The target was the bacterial protein CheW.

Target sequence: MSDITTLQYLTFALGEEVFALETGCVREVIELVPVTRIPKTPPFMRGVINLRGHAVPVVDLRIKFDMPTAHDTVNTCIIIVDVEVEGENCYMGAIVDSVREVFEMTSDQINPPPRMGTSIRADFIRGMGKQNEEFIMILDIGKVFSQEELALVLEKEGTEA

Starting minibinder sequence: QDPDYFVYEMVYDDEIVYLYIPKDPDVTEYRAFPISDDDGRRFLVFQYDKDGNLLKVEVVEVQ

The two are predicted to dock like this:
């Protein structure tokens, strides 16, 4: 098989680092809205937002990746993604410092992640790309949202309500 | 300006902004989000089909 696939990526910033994820899992980007805390969840679980009447759990990627200060600004936004949890698709939010660009990349332009000695777990990283002389870390967003962490939040919403 | 464009009108920063998005017969819904570094000059435009599936995302610059 000699197939080379071309996929579209949405880039975003966490601190001074540039990341990307496939647009195929993205639903929309919204500005930061009030987040309702859920007690006894990990610090990176910011809580739940109301998205057009639906409760959507939100993860702060800056905190999950142990990035510098998660200071919210006018540029802070939420990337809404469609992920699979226990065989069902659900919407999740990822808080990021800003969204930057959309670009296409062929599969042969994506290299294995560099040897990891960083705070970001290797299983969260699909690979590394390069765009306009910038290295971009491509996330495997399904791996970033742990099934166990999400099940706890979703169960608390349904049970504690 | 090509007559094959959909003109998306929105209010941003107390001004009316017009985005010219190439027409696609499969697209029935648009959502726009400003890219942070250009003060409303460039927008991410999310484009969906009738079933709510995301078909494409484009960067559109205000002319």
């Amino acid at each position: 098989m000699s197939d080379i696939t071309t996929l579209q990526y949405l880039t975003f910033a966490l601190g001074e680092e540039v990341f990307a994820l496939e647009t195929g899992c993205v639903r929309e980007v919204i500005e930061l809205v009030p987040v309702t805390r859920i007690p006894k969840t990990p610090p990176f679980m910011r809580g739940v937002i109301n998205l057009r009447g639906h409760a959507v759990p939100v993860v702060d990627l800056r905190i999950k990746f142990d990035m510098p200060t998660a200071h919210d600004t006018v540029n802070t936004c939420i990337i809404i993604v469609d992920v699979e949890v226990e065989g069902e698709n659900c919407y999740m939010g990822a808080i990021v410092d800003s969204v930057r660009e959309v670009f296409e990349m062929t599969s042969d332009q994506i290299n294995p992640p560099p040897r990891m000695g960083t705070s970001i777990r290797a299983d969260f990283i699909r690979g590394m790309g390069k765009q306009n002389e910038e290295f971009i870390m491509i996330l495997d967003i399904g791996k970033v949202f742990s099934q166990e962490e999400l099940a706890l939040v979703l169960e608390k919403e349904g049970t504690e309500a | 300006q090509d007559p094959d464009y959909f003109v998306y009108e929105m209010v941003y920063d107390d001004e009316i902004v017009y985005l010219y998005i190439p027409k696609d017969p499969d697209v029935t819904e648009y959502r726009a989000f400003p890219i942070s570094d250009d003060d409303g000059r460039r927008f991410l435009v999310f484009q969906y089909d009738k079933d709510g599936n995301l078909l494409k995302v484009e960067v559109v610059e205000v002319q």

All structures and binding outcomes here were predicted by computation, and none was measured.

The first variant was E9R+F33H+L54K. Binder F33 packed against the target's V29, I30, E31, C77 and V99, while L54 grazed target T23, V26 and R27, and E9 made no steady contact. This binder was predicted to engage CheW far less tightly than the starting design, which remained the reference. No reliable pose emerged. Histidine may have been too polar for the largely nonpolar patch under F33, though the other changes could have contributed.

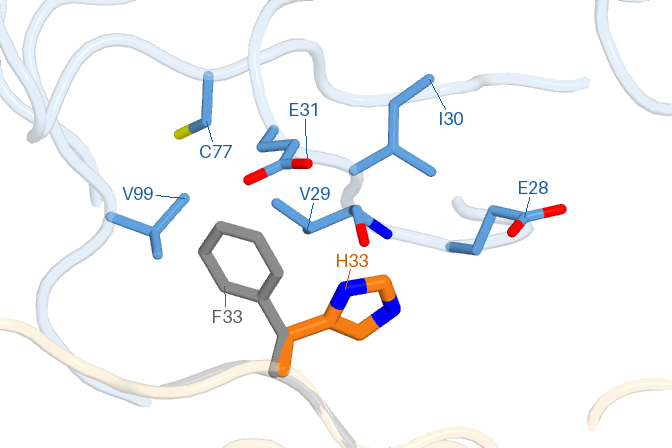
F33H laid onto the reference pose near target V29, I30, C77 and V99, with the old side chain gray, the new one orange and target residues blue. In every panel, a dashed line is a polar contact in that particular model; the text counts only contacts that most of the models share.

F33M+V59R changed the same phenylalanine along with binder V59, which lightly touched target E101 and V102. Modelling suggested much poorer binding, and the variant was dropped. Its position on CheW was uncertain. Methionine is hydrophobic but flexible, and may have been a poor substitute for a rigid, flat ring.

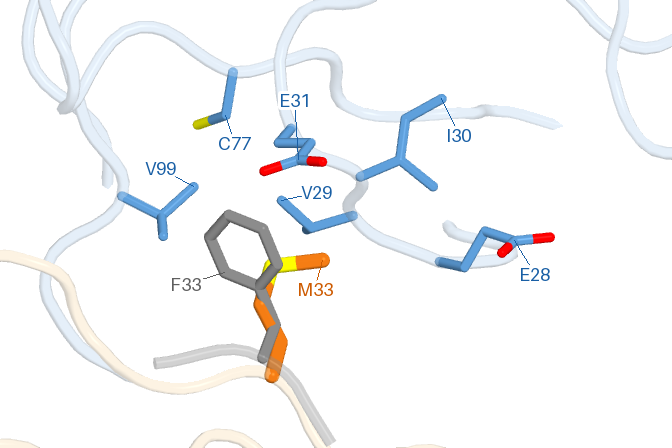
F33M laid onto the reference pose beside target V29, I30, C77 and V99.

In R42F+G52V, the binder gave up an arginine that formed a salt bridge with target E101 and a loop glycine whose backbone hydrogen-bonded to target R27. Binding was expected to be far weaker than the reference's, so neither change was kept. The complex could not be modelled reliably. Phenylalanine cannot replace the charge pair, and a branched valine may have strained the loop.

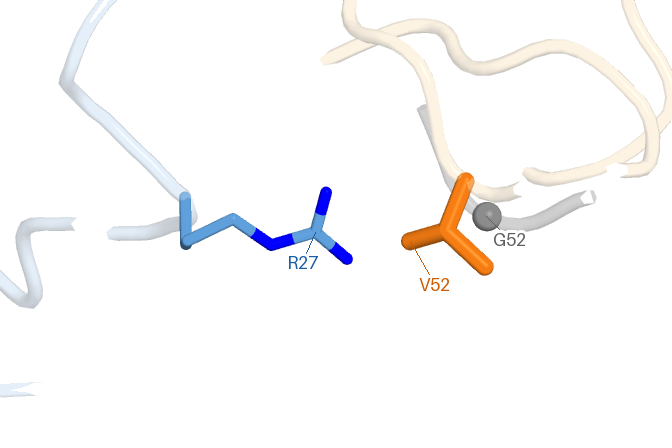
G52V laid onto the reference pose next to target R27.

M10P+V59T altered a binder loop methionine with no steady target contact and the strand valine near target E101 and V102. Predicted engagement intensified, and this variant became the reference. T59 hydrogen-bonded to the backbone of target V102. Elsewhere, binder I35 gained packing on target E101, and binder S36 gained packing on target S98 and a backbone hydrogen bond with V99. Threonine offers a hydroxyl on a valine-like shape, which plausibly helped. P10 stayed off the interface but may have stiffened its loop.

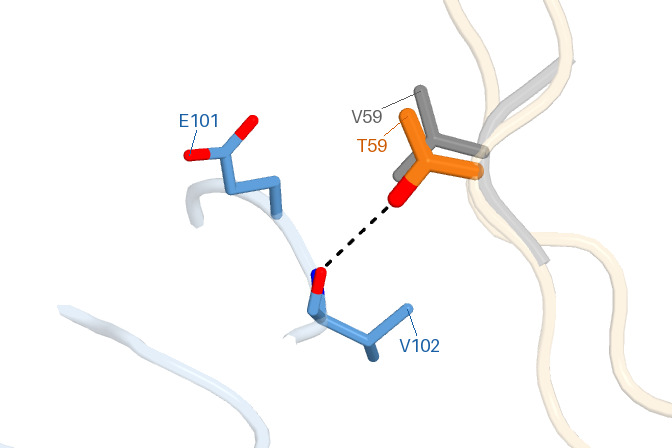
V59T beside target E101 and V102.

G52D+L54P changed two binder loop residues: the glycine whose backbone bonded to target R27 and the leucine that skimmed T23, V26 and R27. The variant was predicted to bind better and was adopted as the reference. D52 kept the backbone bond and added a salt bridge to R27, while P54 only brushed target V26 and R27. The new charge pair was the most evident explanation, although proline could also have steadied the loop.

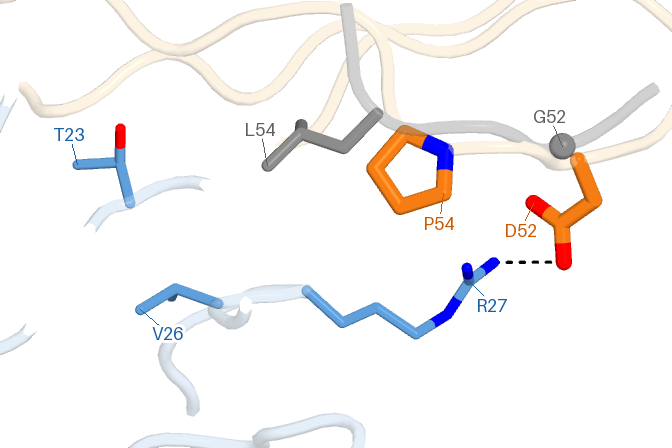
G52D+L54P near target T23, V26 and R27.

R31Q+L44F replaced two binder strand residues. R31 formed a salt bridge with target E28 while lying near the positive R27 and R52 of CheW, and L44 packed on target L10, V99 and E101. The variant was modelled as engaging far less tightly than the reference and was set aside. Q31 made only faint contact with E28 and R52. F44 additionally reached target V102, but binder I35 lost target R100, and binder S36 lost its S98 packing and backbone-to-backbone bond with V99. The missing salt bridge, or a bulky ring displacing the nearby loop, could have been responsible.

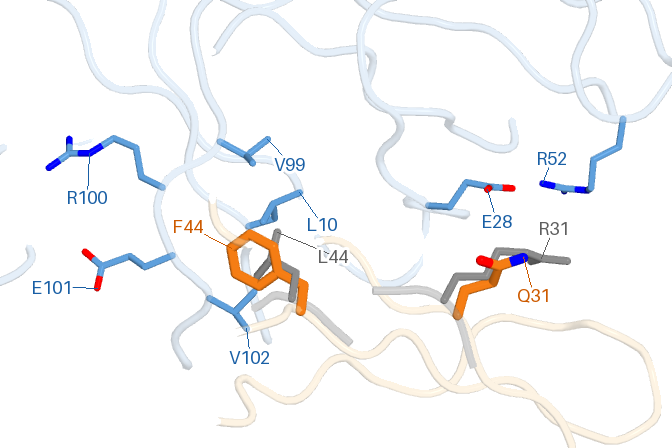
R31Q+L44F among target L10, E28, R52 and V99 to V102.

R31K+F33Y+T59I changed the binder's partner for target E28, its ring on the V29 patch and its hydrogen bond to the V102 backbone. Calculations suggested poorer binding, and the reference stood. Y33 retained all of phenylalanine's contacts, but K31 packed on E28 without a salt bridge, and I59 only packed on target E101 and V102. Binder S36 again lost its S98 packing and V99 backbone pairing, and binder D37 lost a hydrogen bond to target N75. The lost polar contacts were a likelier cause than the tyrosine.

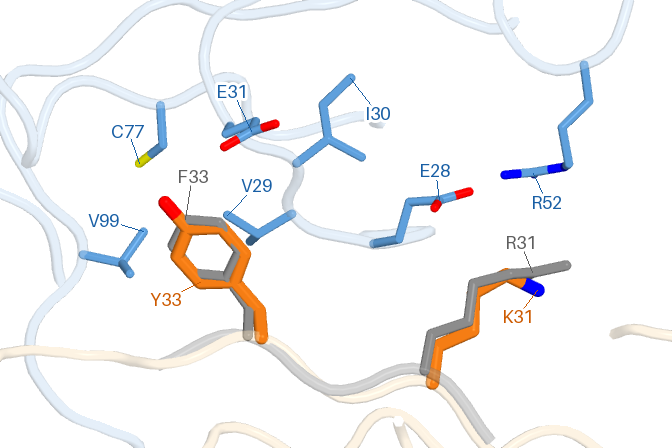
R31K+F33Y near target E28 to E31, R52, C77 and V99.

F33L+L44V+F46Y involved three hydrophobic binder residues: F33 on the target's V29 patch, L44 on L10, V99 and E101, and F46 on V26 through V29. Expected binding was far weaker than the reference's, and the changes were discarded. No dependable pose was found. Shrinking two side chains may have left gaps, and the added hydroxyl may have lacked a partner.

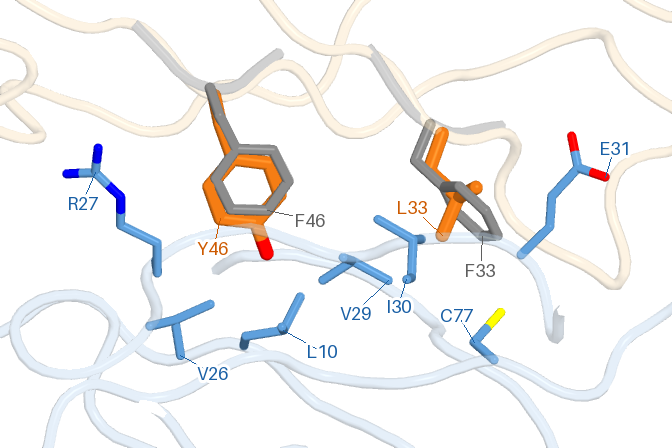
F33L+F46Y laid onto the reference pose near target V26, R27, V29, I30 and C77.

V57I+T59I changed binder V57, which packed on target T23 and V102 and hydrogen-bonded through its backbone to Q8, together with the threonine bonded to V102. Computed engagement waned, so the variant was not kept. I57 held the Q8 bond and packed on T23 and V26, while I59 packed on E101 and V102 without a hydrogen bond. The binder also lost contacts from D37 to target N75, L44 to E101 and F46 to V26. Removing the threonine hydroxyl was a plausible cause.

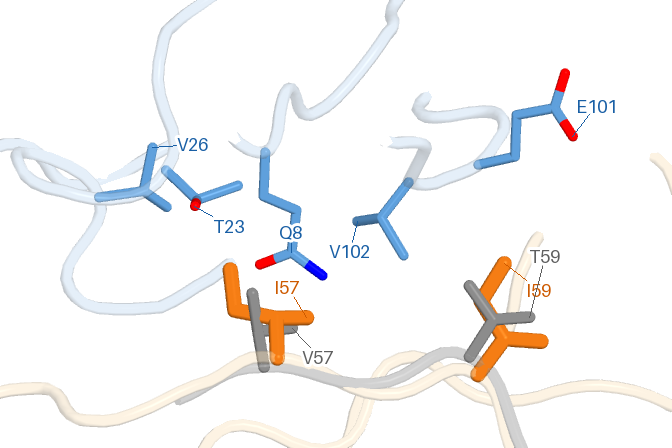
V57I+T59I beside target Q8, T23, V26, E101 and V102.

V57P+T59V altered the same pair, which anchored the binder strand to target Q8 and V102. It was predicted to bind worse, leaving the reference in place. P57 packed on target Q8 and T23, and V59 on V102, but both hydrogen bonds disappeared, as might be expected without a backbone NH at 57 or a hydroxyl at 59. Binder K56 gained Q8 packing and a salt bridge to target E104, apparently too little to compensate, especially as binder R42 and L44 lost their contacts with E101.

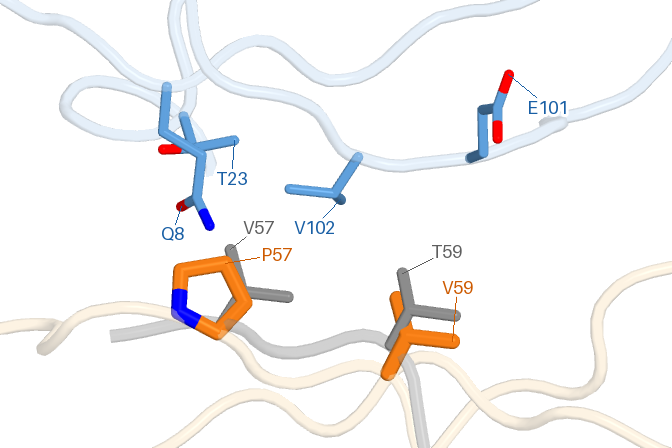
V57P+T59V beside target Q8, T23, E101 and V102.

K23R+A32S+V57I combined changes to two binder residues lacking steady target contacts with a change to the valine on target Q8, T23 and V102. This binder was predicted to engage more tightly and became the reference. R23 and S32 stayed off the interface. I57 kept valine's contacts and added target V26, while binder F46 lost V26 and R27. Isoleucine may have filled the site better with T59 still present, but indirect effects of the other two changes could not be excluded.

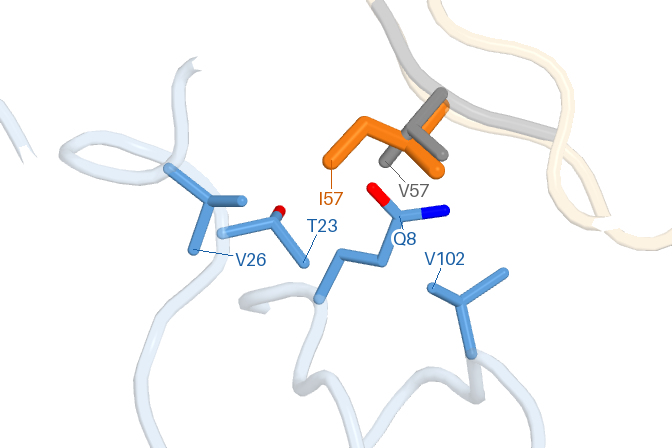
V57I among target Q8, T23, V26 and V102.

F33K+Y48K replaced the binder ring on the V29 patch and a tyrosine that packed on target R27 and hydrogen-bonded to its backbone. Modelling pointed to much poorer binding, and the variant was rejected. It yielded no trustworthy pose. One lysine would have put charge on a mostly nonpolar surface, and the other may have been repelled by R27.

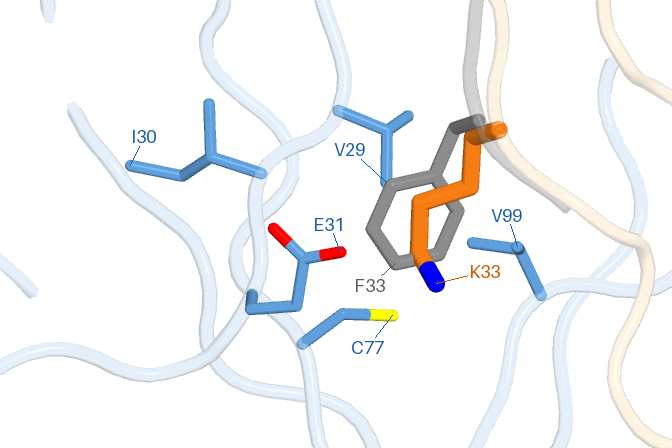
F33K laid onto the reference pose near target V29, I30, E31, C77 and V99.

R31N+F33I+Y48V changed the binder's salt bridge to target E28 and its rings on the V29 patch and R27. Binding was expected to be far weaker than the reference's, and nothing was carried forward. The pose was again uncertain. All three replacements were smaller and probably could not reproduce the original contacts.

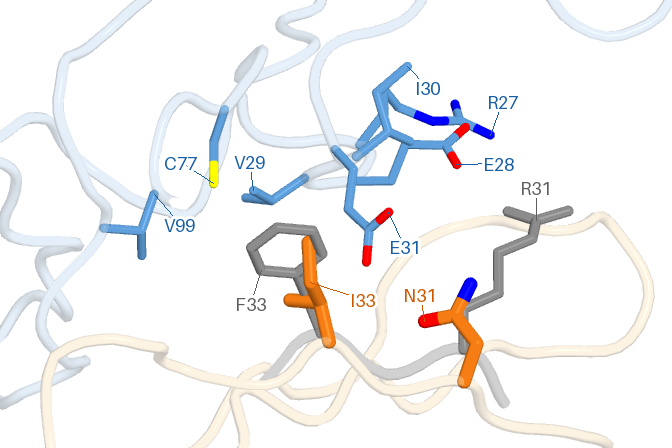
R31N+F33I laid onto the reference pose near target R27 to E31, C77 and V99.

In S36N+Y48W, the binder's tyrosine on target R27 was changed along with a loop serine that packed on target N75 and S98 and made two hydrogen bonds to the V99 backbone. Predicted engagement fell, and the reference was retained. W48 preserved the R27 contacts and added target E28, but N36 kept only N75, and binder I35 lost target E101. Asparagine probably fitted this close backbone pairing less well than serine.

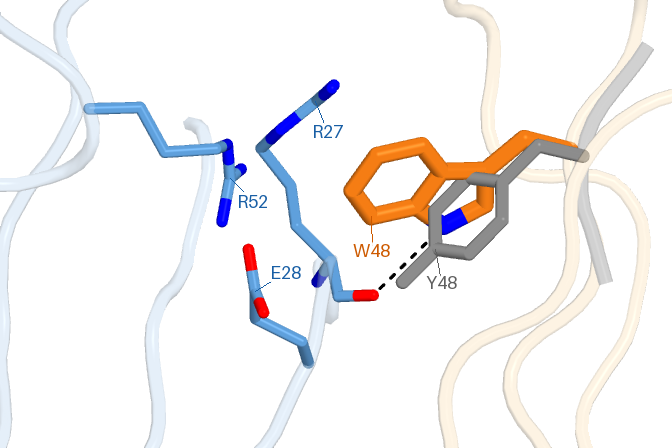
Y48W beside target R27, E28 and R52.

L44D+Y48R+D52N changed the binder leucine on target L10, V99 and E101 and two residues holding target R27. The variant was expected to bind far worse and was dropped. It could not be placed reliably on CheW. Aspartate would have faced nonpolar residues and the negative E101, while R27 would have lost its charge partner and gained a positive neighbor.

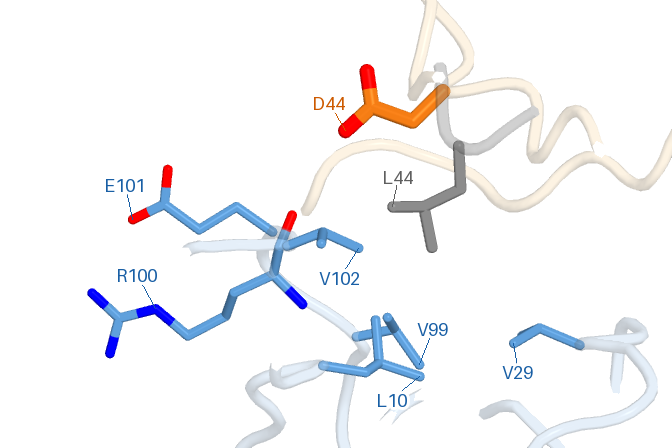
L44D laid onto the reference pose near target L10, V29 and V99 to V102.

P10L+D37G replaced the binder's noncontacting proline and the aspartate hydrogen-bonded to target N75. This binder was computed to engage far less tightly than the reference and was not kept. Neither new residue made steady target contact, and binder I35 lost target E101. These small losses hardly explained so large a drop; both loops may also have become more flexible.

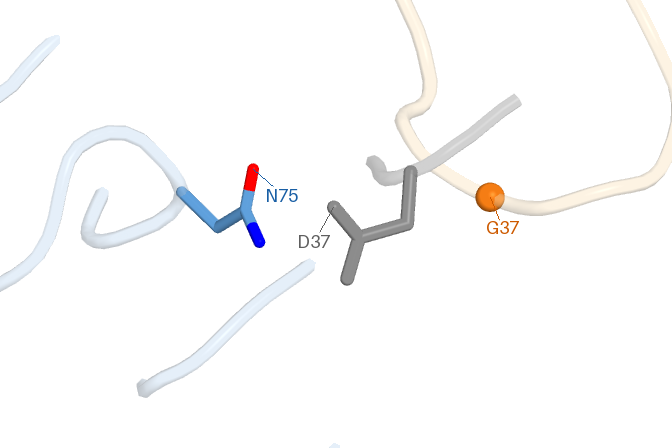
D37G near target N75.

The best design overall carried M10P+K23R+A32S+G52D+L54P+V57I+V59T. It had a confidently modelled interface and was predicted to bind far better than the start.

Its sequence was: QDPDYFVYEPVYDDEIVYLYIPRDPDVTEYRSFPISDDDGRRFLVFQYDKDDNPLKIETVEVQ

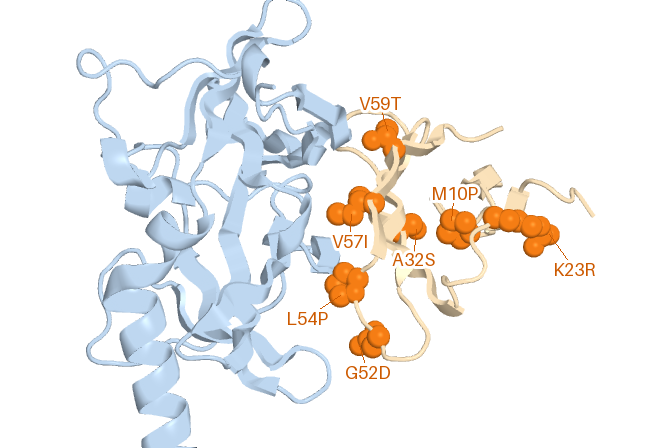
The final complex, with CheW pale blue, the binder pale orange and side chains that differ from the start as orange spheres.

Although no variant isolated a single change, the predictions favored a hydrophobic center on the binder's strands: phenylalanine at 33 over target V29, I30, C77 and V99, leucine at 44 on L10 and V99, phenylalanine at 46 on E28 and V29, and isoleucine at 57 on T23, V26 and V102, its backbone bonded to Q8. Around this center, they favored complementary charges, with binder R31 facing target E28, R42 facing E101 and D52 facing R27, plus an aromatic residue at 48 against R27. Small polar binder residues completed the interface: S36 at the target's V99 backbone, D37 at N75 and T59 at the V102 backbone. The predictions argued against nonaromatic residues or histidine at binder position 33, charge at 44, positive residues at 48, proline at 57 and the loss of these salt bridges or hydrogen bonds.